# Reshaping a nanobody's interface with a thioesterase domain

The target is a thioesterase domain-containing protein from Acidaminococcaceae.

Target sequence: MNKTECLQLLKKFEGSTFIEYCGLKLEDADCGWVRASMPVKEEITNPFGFIHGGAIATLIDTTGGIVCWTVGCKVCTLNLSTSFMDNVKVGHTVFAEANVTCKTNHVIFTEVKVFSDTGDILARGNATMYIVGAYDKIPPRW

Starting nanobody, numbered sequentially rather than by an antibody scheme: QVQLQESGGGLVQPGGSLRLSCAASGTNFKNNNMGWYRQAPGKERELVASITSSGRPMYAESVEGRFTISRDNVKNTLYLQMNSLKPEDTAMYYCRDHDTRSWGQGTQVTVSS

A model of the two together, with the target as the first chain:
């Protein structure tokens, strides 16, 4: 995708019921790159008032999938690996930046960094995505 | 040991410009997210701008359109170009490596008429 097509992706993005429940927003995109945000709401916290590890994993999986659309591919998740390094409480916003690191004929490898609204790293993820079809765009130059 | 050394601070008149530099060593600079913070007297340290290892910047609302963060992965140096400086930009400015959580010692920026 070129930048214009990626910006149209932002306008057309509609999350599933689960994604809308989490409050995930797609903030920006380019070929092989996306940024998303997710406010830390009470509904997605652990018992101690910190963002749930599963919510962070949701952010990683979702951005790891959407970034594949920017390179022309519909995908499903084969593997998701998450390392949790720190946490934040209700009231903060967390961000994810996903990058395509390698694209084969059948599989896309992605890396995702999750960081807080203070900038500090919270988590790193790797997502391995299986290509199930073309996304409704001409394949990008990758 | 991670070392972050800021430079480029000083006294400047309102509307002026400064360019801050942060030389990094002892870290895998090109793979780390970096940021500039500032702290005015009596206030908490606040994020001014950040830039990810992929070169994608984010800015605080108070500086957007006036400040530009950049990085040189060959020189392991982080930059902050500050234009249209205001008295409210007066603060100690700190470089941070977000992946190692390391701080520099800071460089003073003073904007006064």
């Amino acid at each position: 995708m070129n930048k214009t097509e990626c910006l149209q992706l932002l306008k057309k993005f509609e999350g599933s019921t689960f994604i809308e429940y989490c409050g995930l927003k797609l903030e920006d995109a380019d070929c092989g790159w996306v940024r998303a945000s997710m406010p830390v709401k009470e509904e997605i916290t652990n018992p101690f008032g910190f963002i749930h590890g599963g919510a962070i994993a949701t952010l990683i999986d979702t951005t790891g999938g959407i970034v594949c659309w920017t390179v022309g591919c519909k995908v499903c998740t084969l593997n998701l690996s998450t390392s949790f390094m720190d946490n934040v409480k209700v009231g903060h916003t967390v961000f994810a930046e996903a990058n395509v690191t390698c694209k084969t004929n059948h599989v896309i490898f992605t890396e995702v960094k999750v960081f807080s609204d203070t900038g500090d790293i919270l988590a790193r993820g790797n997502a391995t995505m299986y290509i199930v079809g073309a996304y409704d765009k001409i394949p990008p130059r990758w | 040991q991670v070392q972050l050394q800021e430079s480029g601070g000083g006294l400047v008149q309102p509307g002026g410009s400064l360019r801050l530099s942060c030389a990094a060593s002892g870290t895998n600079f090109k793979n780390n997210n970096m940021g500039w913070y500032r702290q005015a007297p009596g206030k908490e340290r606040e994020l001014v701008a950040s830039i990810t290892s992929s070169g994608r910047p984010m800015y605080a609302e108070s500086v957007e359109g006036r400040f530009t963060i950049s990085r040189d992965n060959v020189k392991n140096t982080l930059y902050l170009q500050m234009n249209s400086l205001k008295p409210e930009d007066t603060a100690m400015y700190y470089c941070r490596d977000h992946d190692t959580r390391s701080w520099g010692q800071g460089t003073q920026v003073t904007v006064s008429s």

All structures and outcomes here are computed predictions, not measurements.

## Round 1: p.Arg56Leu

The predicted interface for p.Arg56Leu is likely about as good as that of the starting design, which stays in place. In the binder's CDR2 loop, Arg56 forms a salt bridge with target Asp30 and rests against Trp33, but also lies near the positively charged Lys3. Leucine leans on target Arg35 instead, and several hydrogen bonds rearrange elsewhere. Relief from charge repulsion may offset the lost salt bridge.

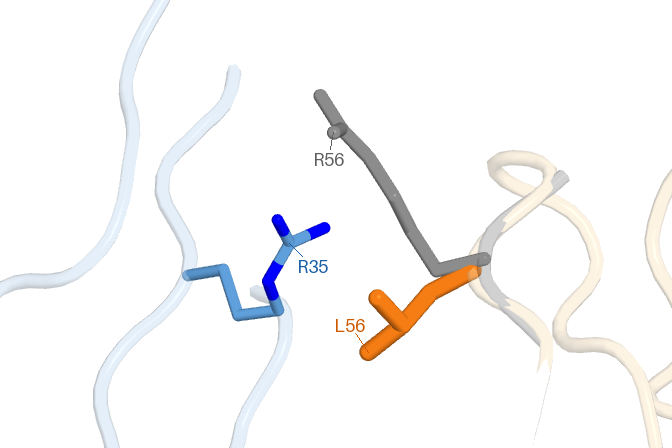
The p.Arg56Leu site, with the old binder laid onto the new pose, shows the old side chain in gray, the new in orange and target Arg35 in blue. Here and below, any dashes link polar atoms that lie close in one sampled model; some don't hold up in repeat predictions, and the text doesn't count them.

## Round 2: p.Asp99Ile

In silico, the p.Asp99Ile variant's affinity falls far below that of the best design so far. Asp99, in CDR3, forms salt bridges with target Lys113 and Arg124. Isoleucine cannot pair with either charge, which may be why the variant has no reliably predicted position on the target.

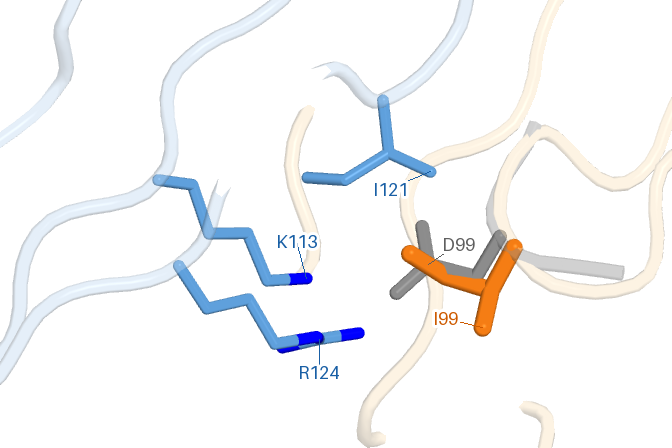
The p.Asp99Ile variant is laid onto the earlier pose beside target Lys113, Ile121 and Arg124.

## Round 3: p.Ser53Trp

With p.Ser53Trp, predicted binding is impaired. Ser53 in CDR2 hydrogen-bonds to target Lys113, whereas the tryptophan variant's placement is uncertain. A bulky ring probably suits this polar spot less well than a small hydroxyl.

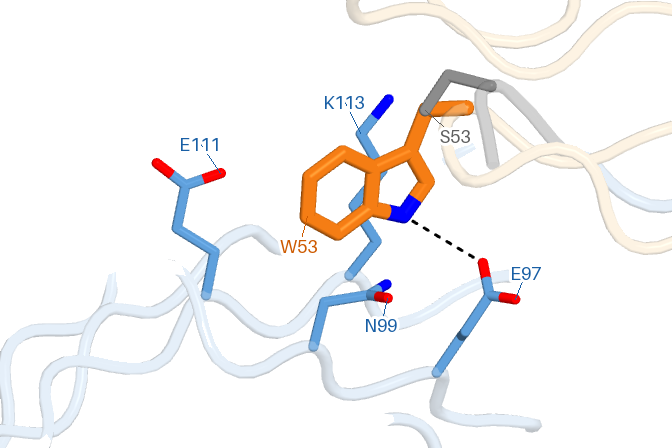
The p.Ser53Trp site appears with target Glu97, Asn99, Glu111 and Lys113.

## Round 4: p.Asn33Tyr/p.Arg56Trp

For p.Asn33Tyr/p.Arg56Trp, the modelled interface is likely on par with the best design so far, so neither substitution is kept. CDR1 position 33 trades a hydrogen bond to target Lys113 for packing against Lys113, Phe115 and Ile121. Binder Trp56 gives up arginine's salt bridge and spreads over target Glu27, Arg35, Phe95, Glu97 and Phe115. Added packing may balance the lost polar bonds, though the two effects cannot be separated.

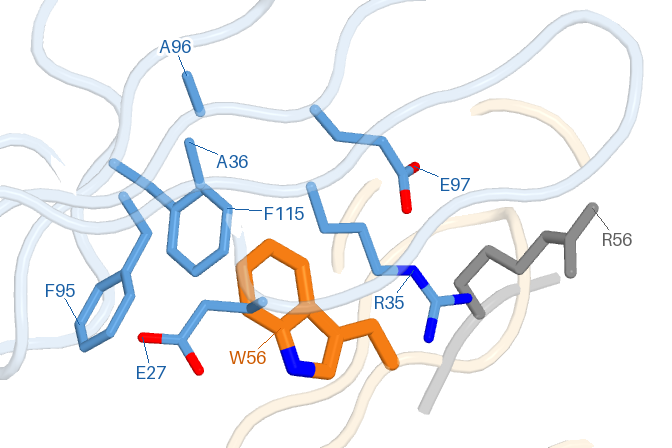
The p.Arg56Trp substitution is shown among target residues including Glu27, Arg35, Phe95, Glu97 and Phe115.

## Round 5: p.Arg101Phe

The computed affinity of p.Arg101Phe drops sharply. Arg101 in CDR3 makes salt bridges with target Asp86 and Asp120 and a hydrogen bond to the Ile121 backbone. Phenylalanine offers neither a charge nor a side-chain donor, a plausible reason that no convincing complex emerges.

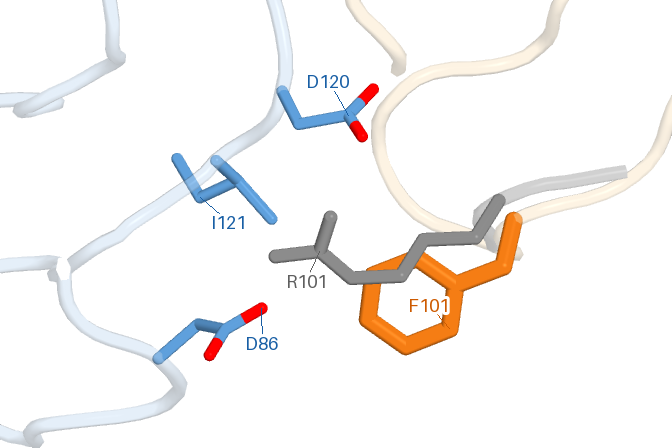
The p.Arg101Phe variant is overlaid on the earlier pose near target Asp86, Asp120 and Ile121.

## Round 6: p.Asp99Asn

Binding by p.Asp99Asn is predicted to be severely impaired. Asparagine keeps roughly the shape of aspartate but cannot form its salt bridges to target Lys113 and Arg124, and the binding mode becomes uncertain. So conservative a change suggests that the negative charge itself matters.

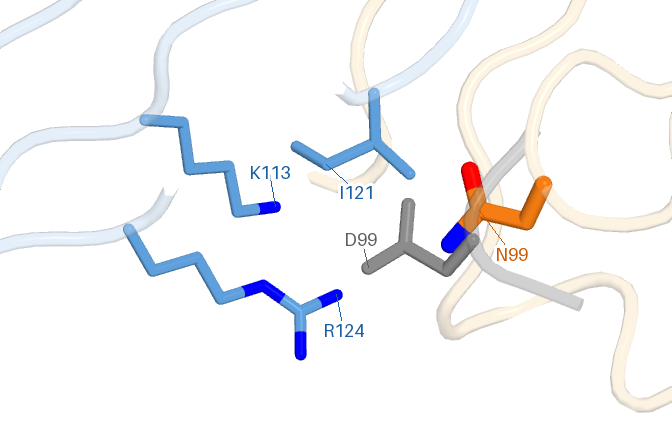
The binder's p.Asp99Asn site is drawn with target Lys113, Ile121 and Arg124.

## Round 7: p.Ser54Phe

The predicted interface for p.Ser54Phe is likely worse than that of the best design so far. The substitution removes a CDR2 hydroxyl that hydrogen-bonds to target Glu97, and the new contacts cannot be assigned with confidence. The lost bond, the added bulk or both could be responsible.

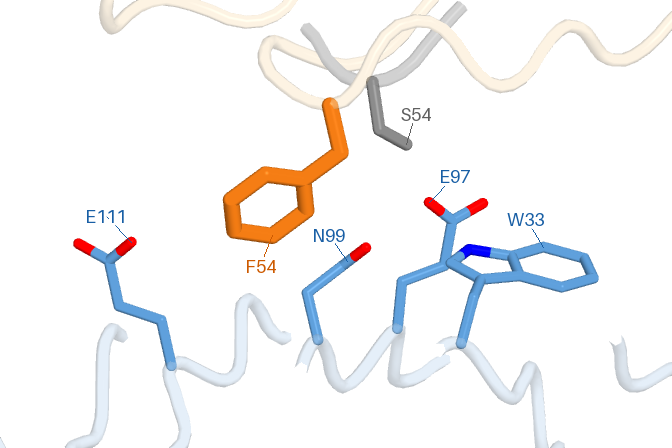
The p.Ser54Phe site appears with target Trp33, Glu97, Asn99 and Glu111.

## Round 8: p.Asp99Tyr

For p.Asp99Tyr, modelled affinity declines steeply. A large neutral ring replaces the carboxylate facing target Lys113 and Arg124, leaving no dependable bound arrangement. Aliphatic, amide and aromatic replacements all fare poorly here, strengthening the case for charge.

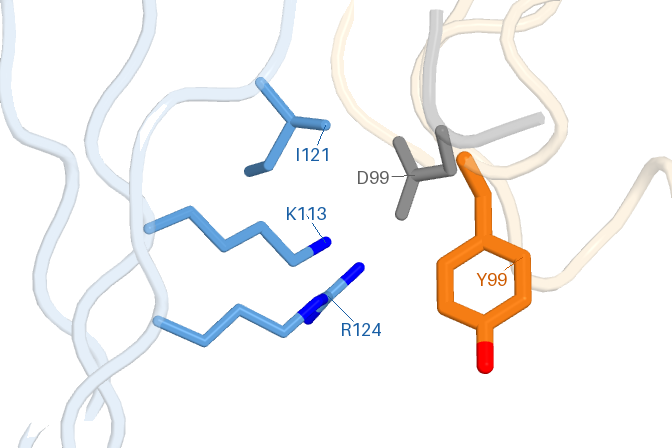
The p.Asp99Tyr substitution is shown beside target Lys113, Ile121 and Arg124.

## Round 9: p.Arg101Gly

The p.Arg101Gly variant is expected to bind far more weakly. Glycine has no side chain to reach target Asp86 and Asp120, and the complex is poorly defined. Since phenylalanine also does badly, losing arginine's polar bonds is a likelier cause than extra loop flexibility alone.

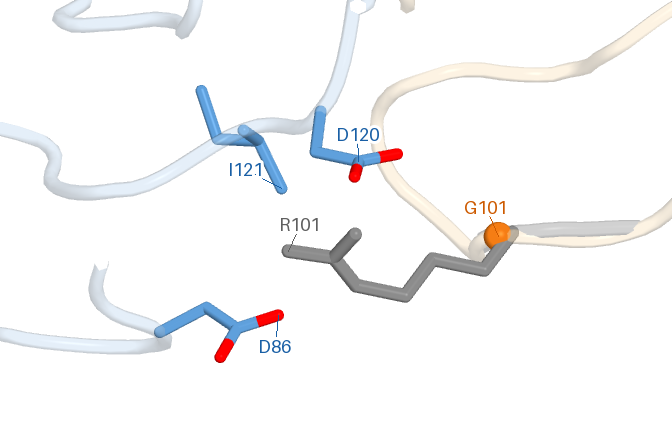
The p.Arg101Gly site is drawn with target Asp86, Asp120 and Ile121.

## Round 10: p.Asn33Gln

With p.Asn33Gln, the computed interface is likely much worse than that of the best design so far. Glutamine extends the amide that hydrogen-bonds to target Lys113 by one carbon, and the binder can no longer be placed reliably. The contacts do not explain so large a loss, given that the bigger tyrosine is tolerated alongside binder Trp56 in round 4.

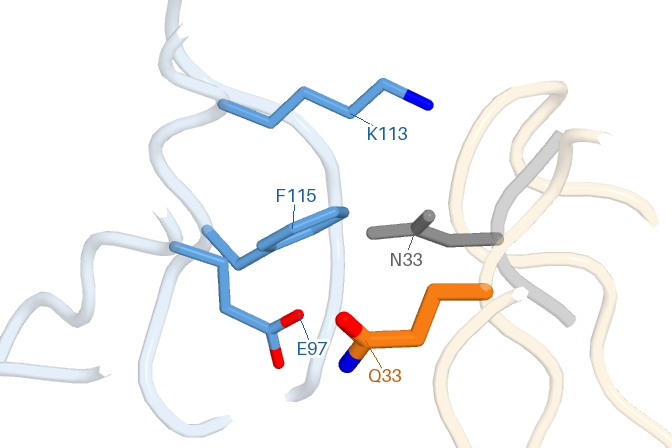
The p.Asn33Gln site appears with target Glu97, Lys113 and Phe115.

## Round 11: p.His98Arg

In silico, p.His98Arg loses a great deal of affinity. His98 in CDR3 nestles against target Gly119 and Asp120 and hydrogen-bonds to both. Arginine might seem a natural partner for that aspartate, yet it gives no trustworthy pose. Its long side chain may not fit so near the target's loop.

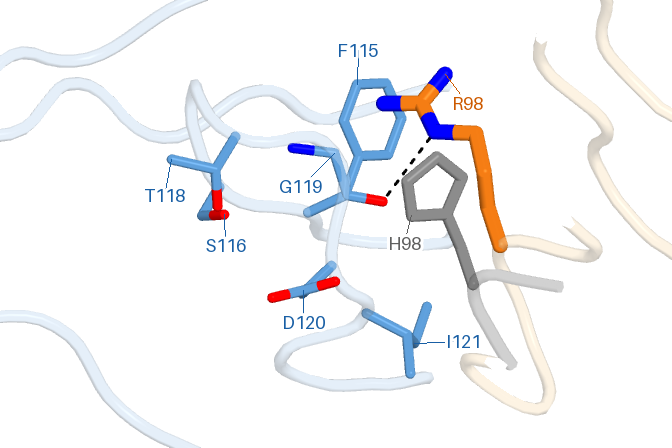
The p.His98Arg substitution is shown with target residues including Thr118, Gly119, Asp120 and Ile121.

## Round 12: p.Ser50Leu

Predicted binding for p.Ser50Leu is greatly improved, and this becomes the best design so far. Ser50 in CDR2 has no consistent contact with the target, while leucine reaches target Phe115 and Gly119. It probably fills an unused space with hydrophobic surface, outweighing the loss of a hydrogen bond from binder His98 to the Gly119 backbone.

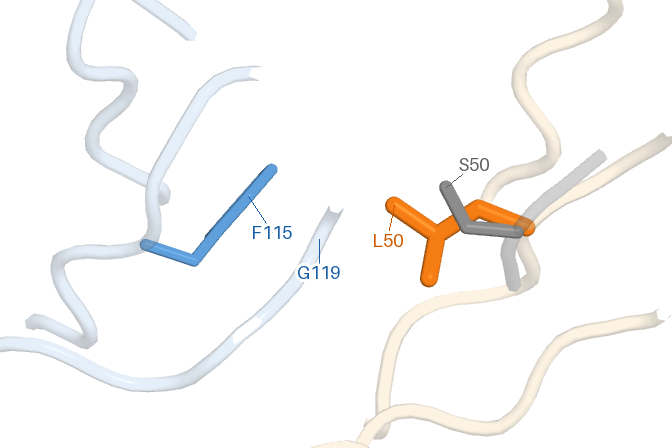
The p.Ser50Leu site is drawn beside target Phe115 and Gly119.

## Round 13: p.Arg56Phe

Added to the Leu50 design, p.Arg56Phe gives a predicted interface that is likely far worse, and it is not kept. Arginine's contacts with target Asp30 and Trp33 give way to packing against Arg35 alone. Binder Met58 loses touch with Arg35, and binder His98 loses some contact with target Asp120 and Ile121. New packing by binder Leu47 and Ser54 apparently does not compensate. Leucine makes a similar trade harmlessly in round 1, so the missing salt bridge is probably not the whole explanation.

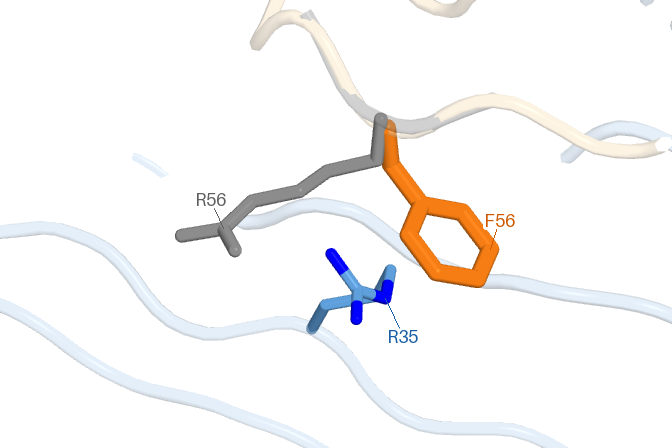
The p.Arg56Phe site appears beside target Arg35, with the old binder laid onto the new pose.

## Round 14: p.His98Lys/p.Arg101Val

The computed affinity of p.His98Lys/p.Arg101Val falls far below that of the Leu50 design. Binder His98 lies along the target loop from Thr118 to Ile121, and Arg101 pairs with target Asp86 and Asp120. With both replaced, the bound geometry is unresolved. Either substitution could be costly, as the pair echoes both the long cation of round 11 and the earlier losses of Arg101.

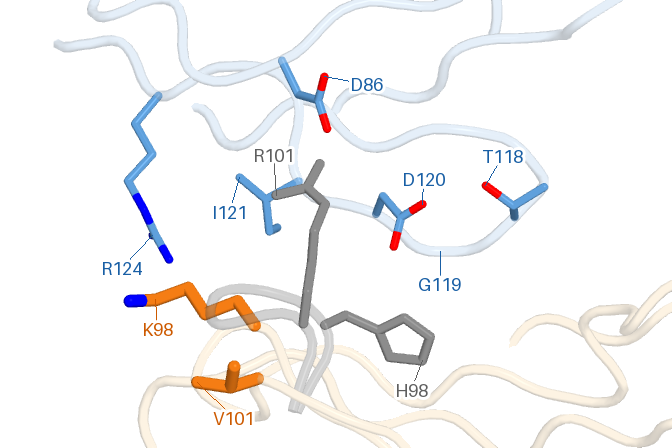
The p.His98Lys/p.Arg101Val sites are shown with target Asp86, Thr118 through Ile121, and Arg124.

## Round 15: p.His98Ala

With p.His98Ala, modelled binding improves, and Ala98 joins Leu50 in the best design so far. Histidine's hydrogen bonds to target Thr118, Asp120 and Ile121 disappear, and alanine only grazes Gly119 and Ile121. Elsewhere, binder Leu47 settles against target Thr118 and binder Arg56 gains a backbone hydrogen bond to target Arg35, while Arg101 loses its packing against Asp120. The local contacts alone do not explain the gain, but a smaller residue may let the whole binder seat more comfortably.

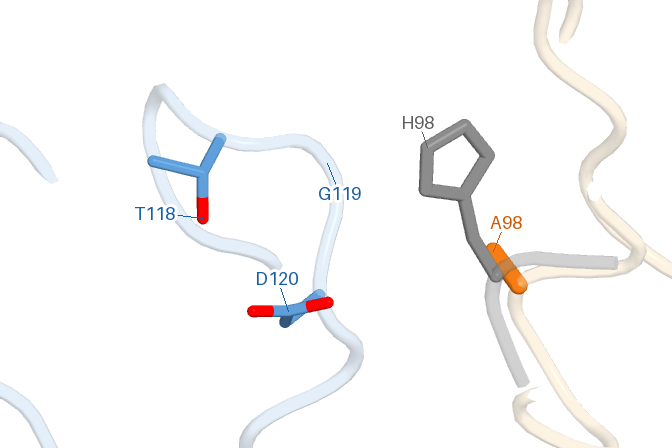
The p.His98Ala site is drawn with target Thr118, Gly119 and Asp120.

## Round 16: p.Thr52Tyr

The predicted interface for p.Thr52Tyr is likely much poorer than that of the best design so far. Thr52 in CDR2 hydrogen-bonds to target Glu97 and fits against both Glu97 and Phe115. Tyrosine carries its hydroxyl much farther out and probably crowds the site, consistent with the lack of a well-defined complex.

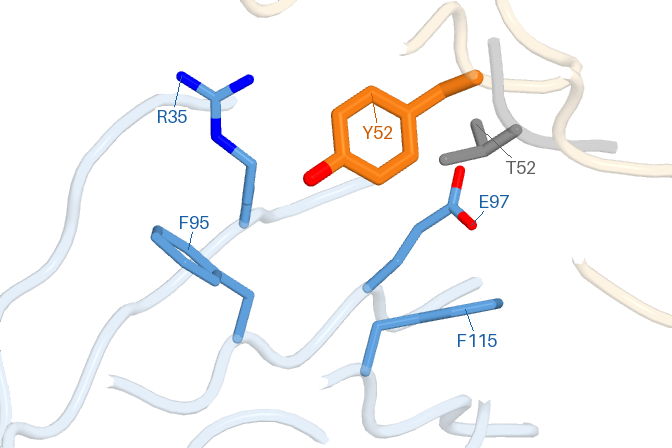
The p.Thr52Tyr site appears with target Arg35, Phe95, Glu97 and Phe115.

## Round 17: p.Arg56Phe/p.Pro57Thr

In silico, the affinity of p.Arg56Phe/p.Pro57Thr improves over the best design so far, and both substitutions are kept. Position 56 leaves target Asp30, Trp33 and the repulsive Lys3, and its ring now lies against Phe95 and Phe115 as well as Arg35. Binder Pro57 only brushes Arg35, and Thr57 makes no lasting contact. Binder Ser54 gains contacts with target Trp33 and Glu97, and Ala98 with Ile121, while Met58 parts from Arg35.

Removing proline may free the loop to position the ring better than in round 13. However, Ala98 is also new since that round, so the difference cannot be credited to threonine alone.

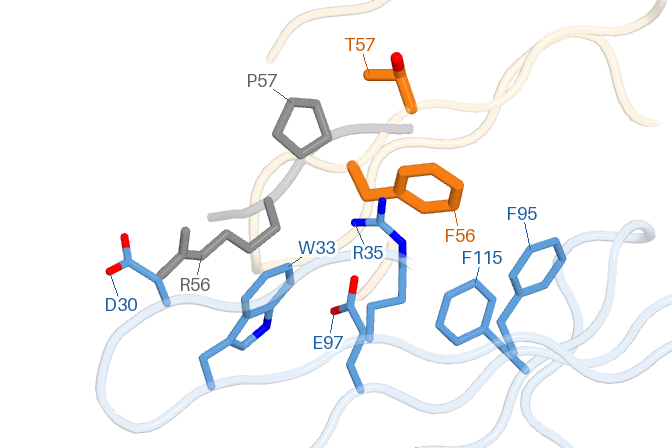
The p.Arg56Phe/p.Pro57Thr sites are shown with target Asp30, Trp33, Arg35, Phe95, Glu97 and Phe115.

## The resulting design

The best design overall carries p.Ser50Leu/p.Arg56Phe/p.Pro57Thr/p.His98Ala. Its interface is modelled with confidence, and it is predicted to bind far better than the starting nanobody.

Final sequence: QVQLQESGGGLVQPGGSLRLSCAASGTNFKNNNMGWYRQAPGKERELVALITSSGFTMYAESVEGRFTISRDNVKNTLYLQMNSLKPEDTAMYYCRDADTRSWGQGTQVTVSS

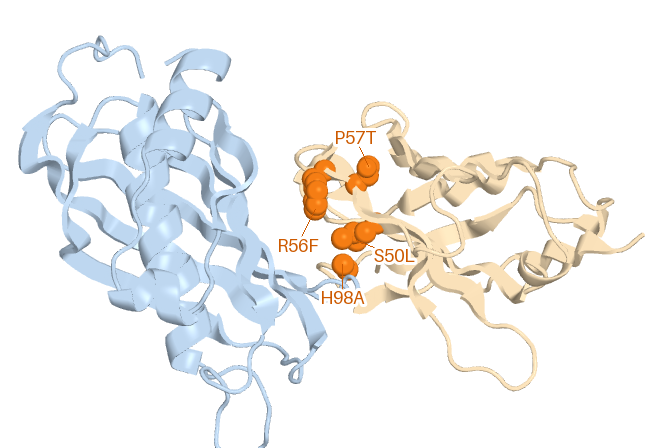
The whole final complex shows the target in pale blue and the binder in pale orange, with side chains that differ from the start as orange spheres.

## What this target wants from a binder

The predictions favor two charged anchors in CDR3: Asp99 facing target Lys113 and Arg124, and Arg101 facing target Asp86 and nearby backbone. Every replacement tried at either position is very costly. Binder Arg96 also pairs with target Asp120, framework Tyr37 and Leu47 meet target Thr118, and binder Asn31 makes a backbone hydrogen bond to target Lys113, though none of these is tested.

Around target Phe115 and Phe95, the predictions favor hydrophobic packing from CDR2. Leucine at position 50 gives the clearest single gain, and Met58 lies against target Phe95. Phenylalanine at 56 depends on context, appearing in an improved design only with Thr57 and Ala98.

Elsewhere, the predictions favor small side chains: Thr52, Ser53 and Ser54 near target Glu97 and Lys113, and alanine at 98 beside the target's loop. They argue against aromatic rings at binder positions 52 to 54, glutamine at 33, a long cation at 98, and neutral replacements for either anchor.